Changes to a minibinder against a phytase-like domain-containing protein

The target is a phytase-like domain-containing protein from Pseudomonas sp. SDI.

Target sequence: MGYHEGPALGRGGMSVVSESDSYRYNVFRADDPTQLVGRMEGDGFVRSPENKILYRVNREGFSTKLGKMVGFTRDAGRDGATIVDEHGKALFSVIRV

Starting binder sequence: GELERLAEEVLQEALEFVPDDLVREYYRKVDAGKRGSRRALLEAMLEQAEKIIRAIKANRKPEGYGKRMETLKKAKEVRELLREELA

This is the structural model for those sequences.
Amino acid sequence: MGYHEGPALGRGGMSVVSESDSYRYNVFRADDPTQLVGRMEGDGFVRSPENKILYRVNREGFSTKLGKMVGFTRDAGRDGATIVDEHGKALFSVIRV
Amino acid sequence: GELERLAEEVLQEALEFVPDDLVREYYRKVDAGKRGSRRALLEAMLEQAEKIIRAIKANRKPEGYGKRMETLKKAKEVRELLREELA
Repeated sequence: MGYHEGPALGRGGMSVVSESDSYRYNVFRADDPTQLVGRMEGDGFVRSPENKILYRVNREGFSTKLGKMVGFTRDAGRDGATIVDEHGKALFSVIRV
Repeated sequence: GELERLAEEVLQEALEFVPDDLVREYYRKVDAGKRGSRRALLEAMLEQAEKIIRAIKANRKPEGYGKRMETLKKAKEVRELLREELA
């Protein structure tokens, strides 16, 4: 059972509407940990610094806002996760603020 | 079932033409419906279909007009299927 809530945090993630678990995360490129792609504020979305939706966060990982899967959550924990493509290549690092 | 999958496919495609606020609401409401009964899911999808249809009708962008109108037609068709199923 890992976390109480945290949709970006593995298979057991729940809705981001729970305030008791609402951690914030930064999303970086996996190949460049200094490059901030966007942020997760606990509402199920990854948003750019300009506050535009980049990805929807679901139980399996990140999708486009239209529902097409972009990447899959791996190694999820309270402090973050890795998002990989369908071949296992790391796309993003999710790191707790 | 098959209606839920069809409705999800059509409505998610339609999100291309609606404001981000409605995109967030759509997923919040539909995801909550998925955690409930089939009827709860279909009711959430119908409610969201109505909002999406209104938002597409209000969209005045010239870009993508043809695809937007095709999507509007499909969304209206799904709305009617949902209404019939929930009747």

All structures and outcomes here come from computed predictions, not from measurement.

The first candidate makes the change L15I in the starting binder, which is the template until a better design replaces it. Leu15, in the binder's first helix, only grazes the target's Lys65 and Leu66. Is the predicted effect on affinity positive, negative, or null?

Negative. The binder can no longer be placed reliably on the target, so there are no new contacts to read. Isoleucine branches close to the backbone and may suit the helix less well. The template keeps Leu15.

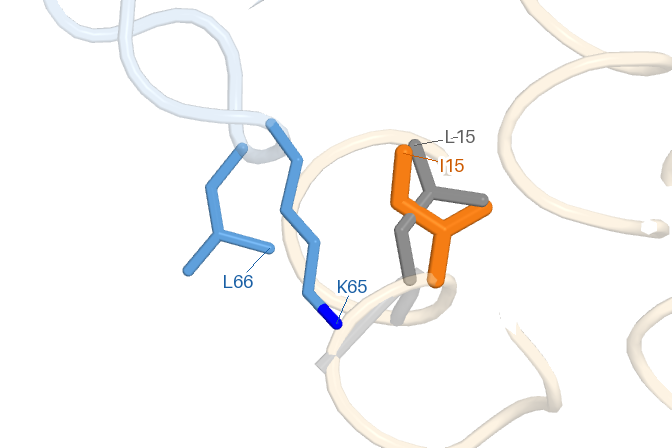
L15I is laid onto the template's pose near target Lys65 and Leu66, with the old side chain in gray, the new one in orange and the target's residues in blue. These views use one predicted model apiece and draw its polar contacts as dashes; the discussion ignores those that don't recur across predictions.

L15Y puts an aromatic ring in place of the same leucine, at the fringe of the target's Lys65 and Leu66. Would you rate it positive, negative, or null for predicted affinity?

Negative, most likely, and the template stands. No dependable binding arrangement emerges, which suggests that extra bulk alone does not turn this glancing contact into a useful one.

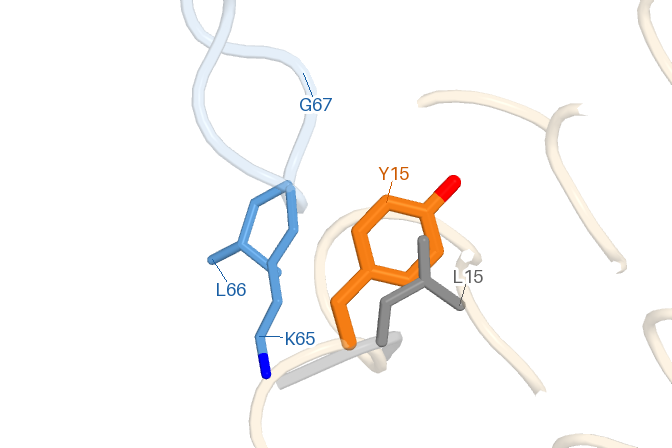
L15Y is laid onto the template's pose beside target Lys65, Leu66 and Gly67.

Glu13, also in the binder's first helix, brushes the target's Leu66. What is your best estimate: does E13Y strengthen, weaken or preserve binding?

It weakens binding, by the computed estimate, and Glu13 stays. The candidate's position on the target is uncertain, and the faint original contact does not explain the loss.

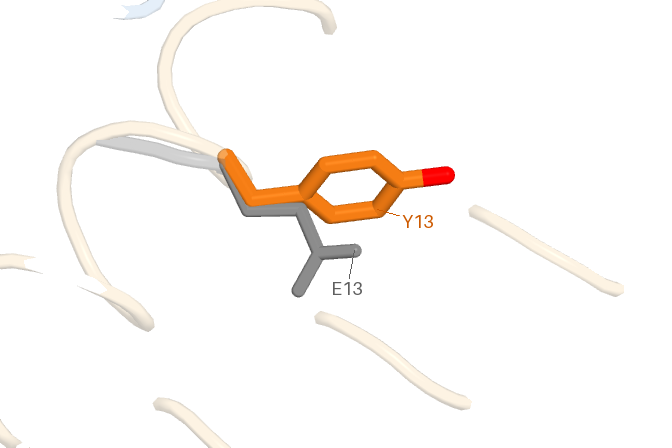
E13Y is laid onto the template's pose, with no target residue close enough to be drawn.

Asp20, in the binder's second helix, rests against the target's Ile53, hydrogen bonds to its backbone and forms a salt bridge with the target's Lys65. Would D20E be likely to compromise the binder's hold?

Yes, the hold is predicted to loosen, and no clear docking remains. Glutamate keeps the charge but adds a methylene group, which may carry the carboxylate past the spot where it can bond to the backbone. Asp20 is retained.

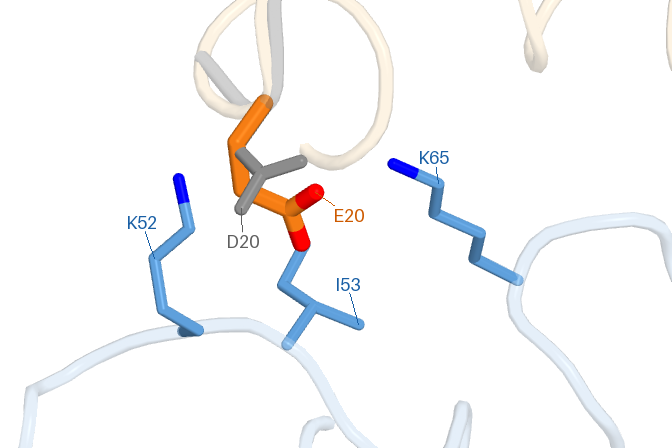
D20E is laid onto the template's pose near target Lys52, Ile53 and Lys65.

Farther along the binder's second helix, Arg35 makes marginal contact with the target's Ser15. Is the R35I version expected to be a better binder than the template?

No, it is predicted to be a poorer one, with no trustworthy placement, and it is set aside. The change trades a long, charged side chain for a branched, nonpolar one, but so slight a contact gives no clear reason for the result.

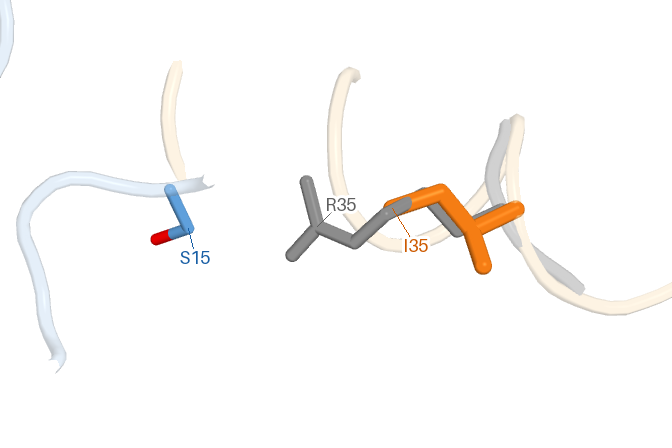
R35I is laid onto the template's pose near target Ser15.

Tyr27, in the binder's second helix, lies against the target's strand residues Phe45 and Arg56 and hydrogen bonds to the backbone of the target's Lys65. Is the modelled effect of Y27W on affinity positive, negative, or null?

Positive. Trp27 keeps all of these interactions and also presses against the target's Gly67. The larger indole probably covers more of the surface between strands and loop, while its NH can donate a hydrogen bond as the tyrosine hydroxyl does. This candidate becomes the template.

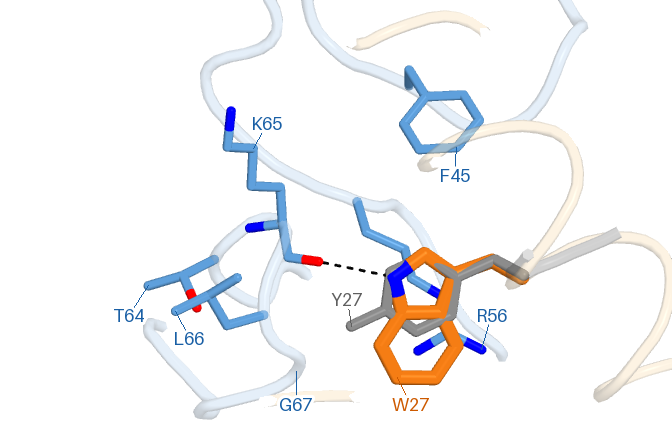
Y27W is shown among target Phe45, Arg56, Thr64, Lys65, Leu66 and Gly67.

L15E places an acidic side chain in the first helix of the template, where Leu15 skims the target's Lys65 and Leu66. How would you rate it for predicted affinity: positive, negative, or null?

Positive, most likely, and by a large margin. Glu15 hydrogen bonds to the target's Thr64 and to the backbone of Leu66, nestles against both residues, and bonds through its own backbone to the target's Lys65. The binder also shifts. Its Gln12 now meets the target's Leu66, Gly67 and Lys68, while its Glu16 leaves target Leu66 and its Arg24 leaves target Ile53. A plausible reading is that the carboxylate anchors the helix to polar groups that leucine cannot engage. The template now carries L15E/Y27W.

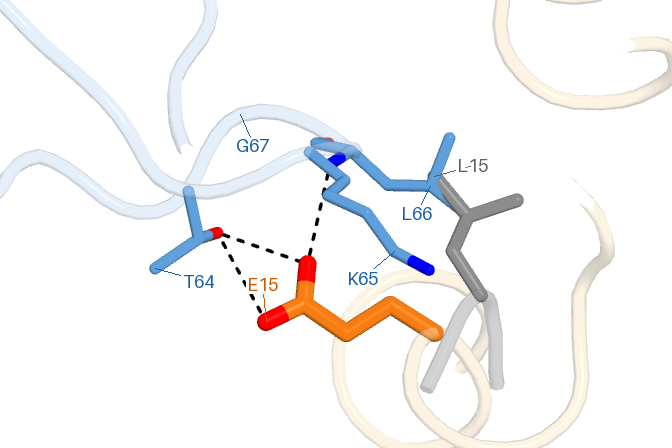
L15E is shown with the old binder laid onto the new pose, beside target Thr64, Lys65, Leu66 and Gly67.

Asp31, in the binder's second helix, forms a salt bridge with the target's Arg56. By your estimate, does D31S strengthen, weaken or preserve binding?

It greatly weakens predicted binding, leaving the complex poorly defined. Serine is short and neutral, so the likely cause is the loss of a charged partner for Arg56, the same arginine that the binder's Trp27 lies against. The template keeps Asp31.

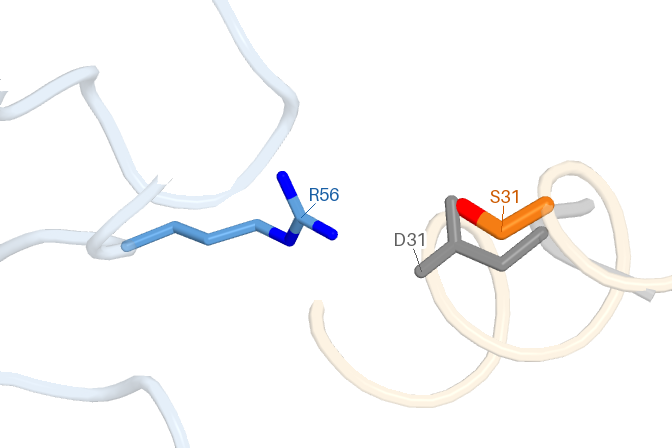
D31S is laid onto the template's pose near target Arg56.

D20E is now made in the L15E/Y27W template, where Asp20 still touches the target's Ile53, bonds to its backbone and pairs with the target's Lys65. Is the change likely to compromise the hold in this setting?

Yes, and severely, according to the prediction. The candidate finds no reliable placement and is dropped. Improvements elsewhere apparently do not make room for a longer acid at this position.

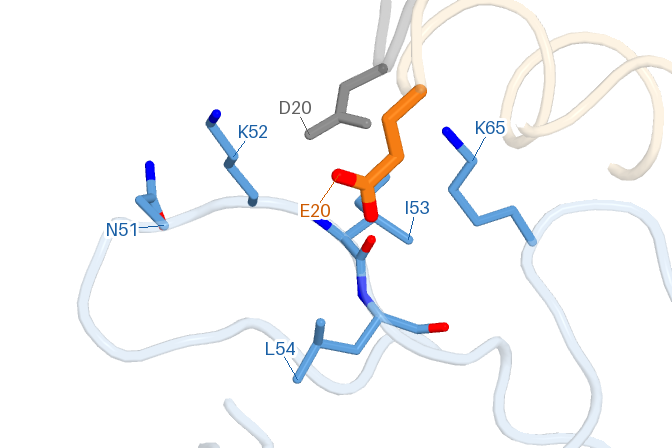
D20E is laid onto the template's pose near target Asn51, Lys52, Ile53, Leu54 and Lys65.

D20L gives the binder a nonpolar side chain of similar shape where Asp20 meets the target's Ile53 and Lys65. Would you expect this version to bind better than the template?

No, it is predicted to be a far poorer binder, and its docking is unresolved. Leucine could in principle lie against an isoleucine, but its side chain forms no hydrogen bonds. Together with D20E, this suggests that both short reach and polar character matter, and Asp20 stays.

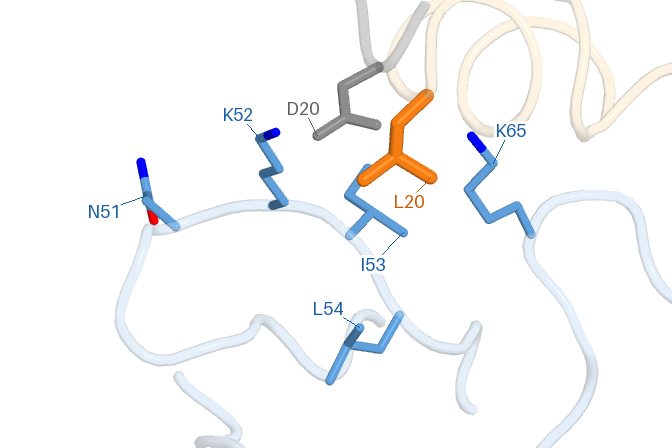
D20L is laid onto the template's pose near target Asn51, Lys52, Ile53, Leu54 and Lys65.

Val18, in the loop between the binder's first two helices, hydrogen bonds through its backbone to the target's Lys65. Is the computed effect of V18A on affinity positive, negative, or null?

Negative. Ala18 keeps the backbone bond, but the binder's Gln12 loses its packing against the target's Leu66. The valine side chain may help to position the loop and the first helix, an indirect role that alanine fills less well. Val18 remains in the template.

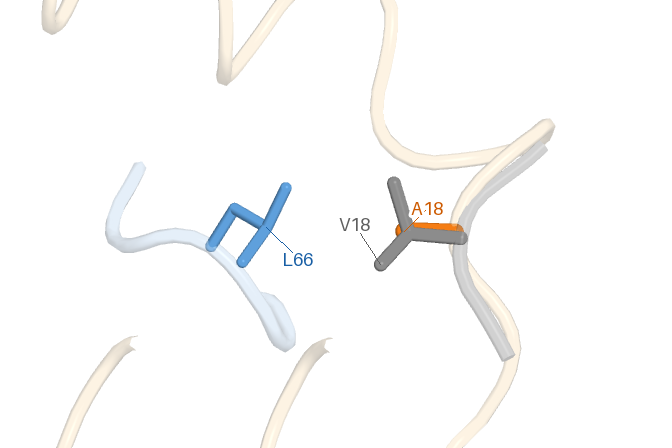
V18A is shown near target Leu66.

Leu11, in the binder's first helix, only just reaches the target's Leu66. Would you rate L11F positive, negative, or null for predicted affinity?

Positive, most likely. Phe11 still makes only glancing contact with that leucine, and the salt bridge between binder Asp20 and target Lys65 disappears, so the contacts do not explain the gain. The change is carried forward, making the template L11F/L15E/Y27W.

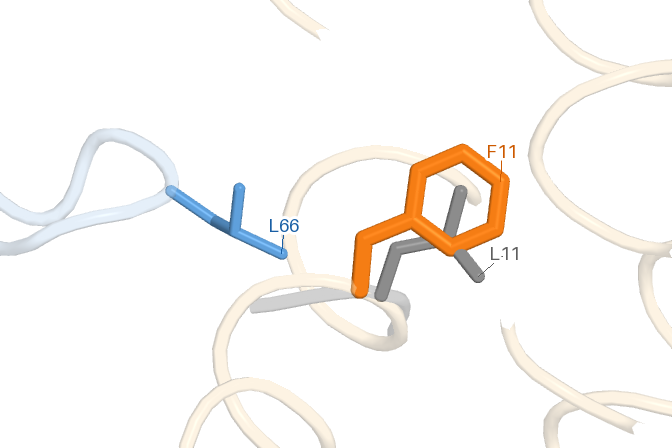
L11F is shown near target Leu66, with the old binder laid onto the new pose.

In this template, the binder's Glu15 hydrogen bonds to the target's Thr64 and Leu66 backbone, and also leans on Leu66. What is your estimate for E15G: does it strengthen, weaken or preserve binding?

It weakens binding sharply, by the computed estimate, and no credible complex emerges. Glycine removes the side chain that makes these contacts and also tends to destabilize helices, so both effects may contribute. The template is unchanged.

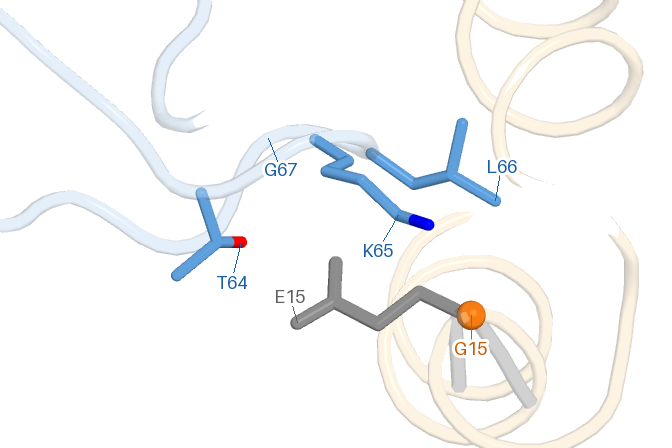
E15G is laid onto the template's pose beside target Thr64, Lys65, Leu66 and Gly67.

Tyr26, in the binder's second helix, sits against the target's Leu66. Would Y26T be likely to compromise the binder's hold?

Yes, the predicted hold is far weaker, and the binder's position becomes uncertain. Threonine keeps a hydroxyl but is probably too short to cover the leucine as an aromatic ring can, and it is also less at home in a helix. Tyr26 is kept.

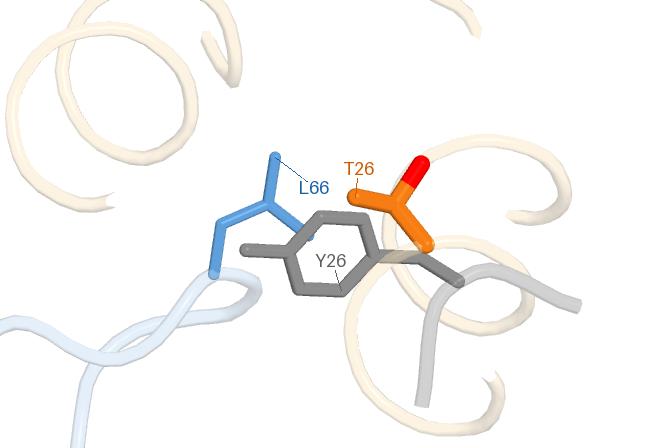
Y26T is laid onto the template's pose near target Leu66.

Leu42 lies in the binder's third helix and has no consistent contact with the target. Is the L42W version expected to be a better binder than the template?

No, the two are predicted to be about on par. Trp42 makes no lasting contact either, which probably explains why so much added bulk matters so little. The template stays as it is, with Leu42.

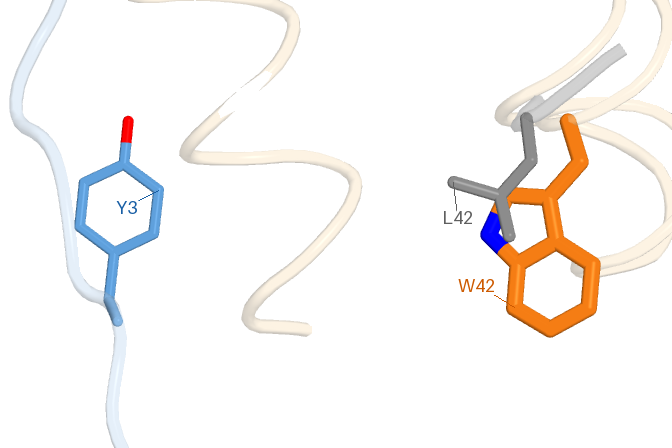
L42W is shown with target Tyr3.

The binder's Trp27 now lies against the target's Phe45, Arg56, Leu66 and Gly67 and hydrogen bonds to the backbone of target Lys65. W27Y restores the starting residue. Is its predicted effect on affinity positive, negative, or null?

Negative. Tyr27 contacts the target's Phe45, Arg56, Lys65 and Leu66 and bonds to the backbones of Lys65 and Gly67, and the binder's Asp20 regains its salt bridge to Lys65. However, the packing against Gly67 is lost. The broad face of the indole seems to be worth more here than the added polar interactions, and Trp27 stays.

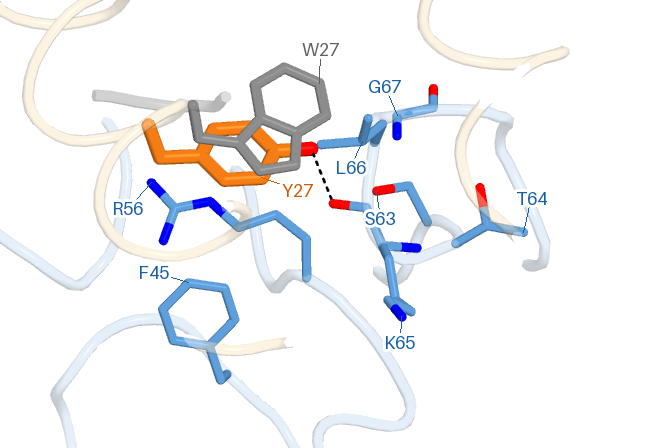
W27Y is shown among target Phe45, Arg56, Ser63, Thr64, Lys65, Leu66 and Gly67.

E15F puts a phenyl ring in the binder's first helix, where Glu15 bonds to the target's Thr64 and Leu66 backbone. How would you rate it for modelled affinity: positive, negative, or null?

Strongly negative, most likely, with no settled arrangement on the target. Any nonpolar contact the ring might offer seems unable to replace the hydrogen bonds of the carboxylate. The candidate is not carried forward.

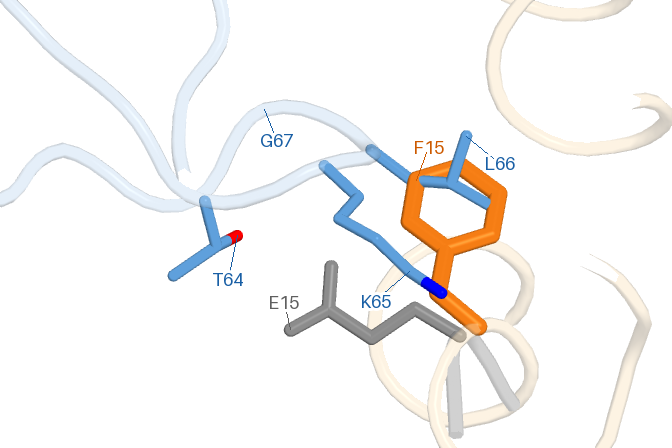
E15F is laid onto the template's pose beside target Thr64, Lys65, Leu66 and Gly67.

E15K keeps a long, flexible side chain but reverses the charge where the binder's Glu15 meets the target's Thr64 and Leu66. Would you estimate that it strengthens, weakens or preserves binding?

It weakens predicted binding by a wide margin, and the candidate cannot be docked with any certainty. Lysine donates hydrogen bonds where glutamate accepts them, and its positive charge may be unwelcome near the target's Lys65 and Lys68. The template keeps Glu15.

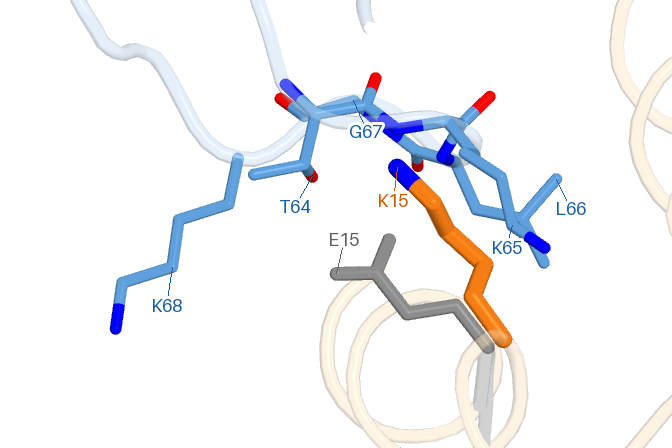
E15K is laid onto the template's pose beside target Thr64, Lys65, Leu66, Gly67 and Lys68.

E15L returns the starting leucine to the binder in place of the glutamate that bonds to the target's Thr64 and Leu66 backbone. With Phe11 and Trp27 present in the binder, would this be likely to compromise its hold?

Yes, the hold is predicted to be much weaker, with no dependable placement, and the template stands. The other two changes apparently cannot make up for the missing hydrogen bonds. This mirrors the large gain from L15E and supports a central role for the glutamate.

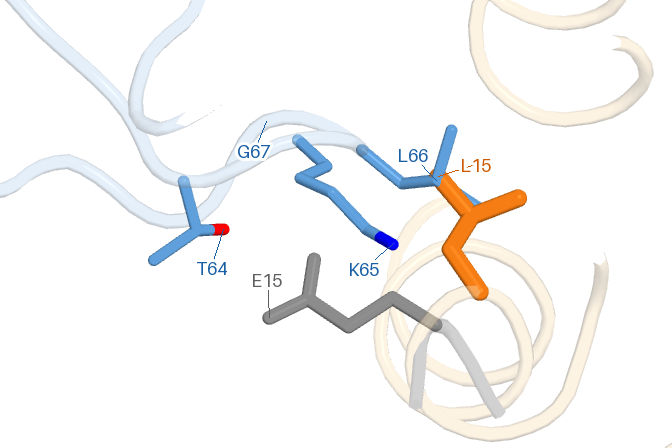
E15L is laid onto the template's pose beside target Thr64, Lys65, Leu66 and Gly67.

The best design overall is L11F/L15E/Y27W. It is predicted to bind far better than the starting binder, and its interface is modelled with confidence.

Final binder sequence: GELERLAEEVFQEAEEFVPDDLVREYWRKVDAGKRGSRRALLEAMLEQAEKIIRAIKANRKPEGYGKRMETLKKAKEVRELLREELA

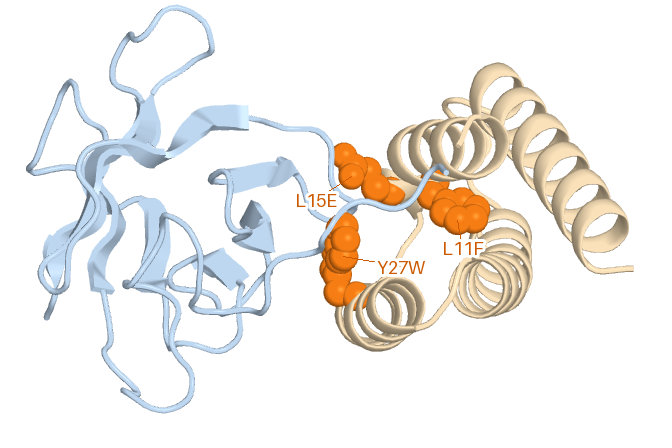
The whole final complex is shown with the target in pale blue, the binder in pale orange and the side chains changed by L11F/L15E/Y27W as orange spheres.

The predictions favor a binder that grips the target's stretch from Thr64 to Lys68 while covering its strand residues Phe45 and Arg56. At binder position 15 they favor glutamate, which hydrogen bonds to the target's Thr64 and Leu66 backbone. At position 27 they favor tryptophan over tyrosine, probably because its broad ring spans strands and loop while still bonding to the backbone of target Lys65. Two binder aspartates support these anchors: Asp20 bonds to the backbone of target Ile53, and Asp31 pairs with target Arg56. The salt bridge from Asp20 to target Lys65 appears dispensable, since the best design lacks it.

The target's Leu66 is a shared packing partner for the binder's Gln12, Glu15, Val23, Tyr26 and Trp27, although positions 12 and 23 are untested. The predictions prefer an aromatic ring to threonine at binder position 26, valine to alanine at 18 and, for reasons the contacts do not reveal, phenylalanine to leucine at 11.

The changes to avoid, by these predictions, are glycine or a nonpolar, aromatic or positive side chain at binder position 15, a longer acid or a leucine at 20, and loss of the charge at 31. Replacing the binder's peripheral Glu13 with tyrosine or Arg35 with isoleucine is also disfavored in the starting design, and extra bulk at position 42 brings no predicted gain.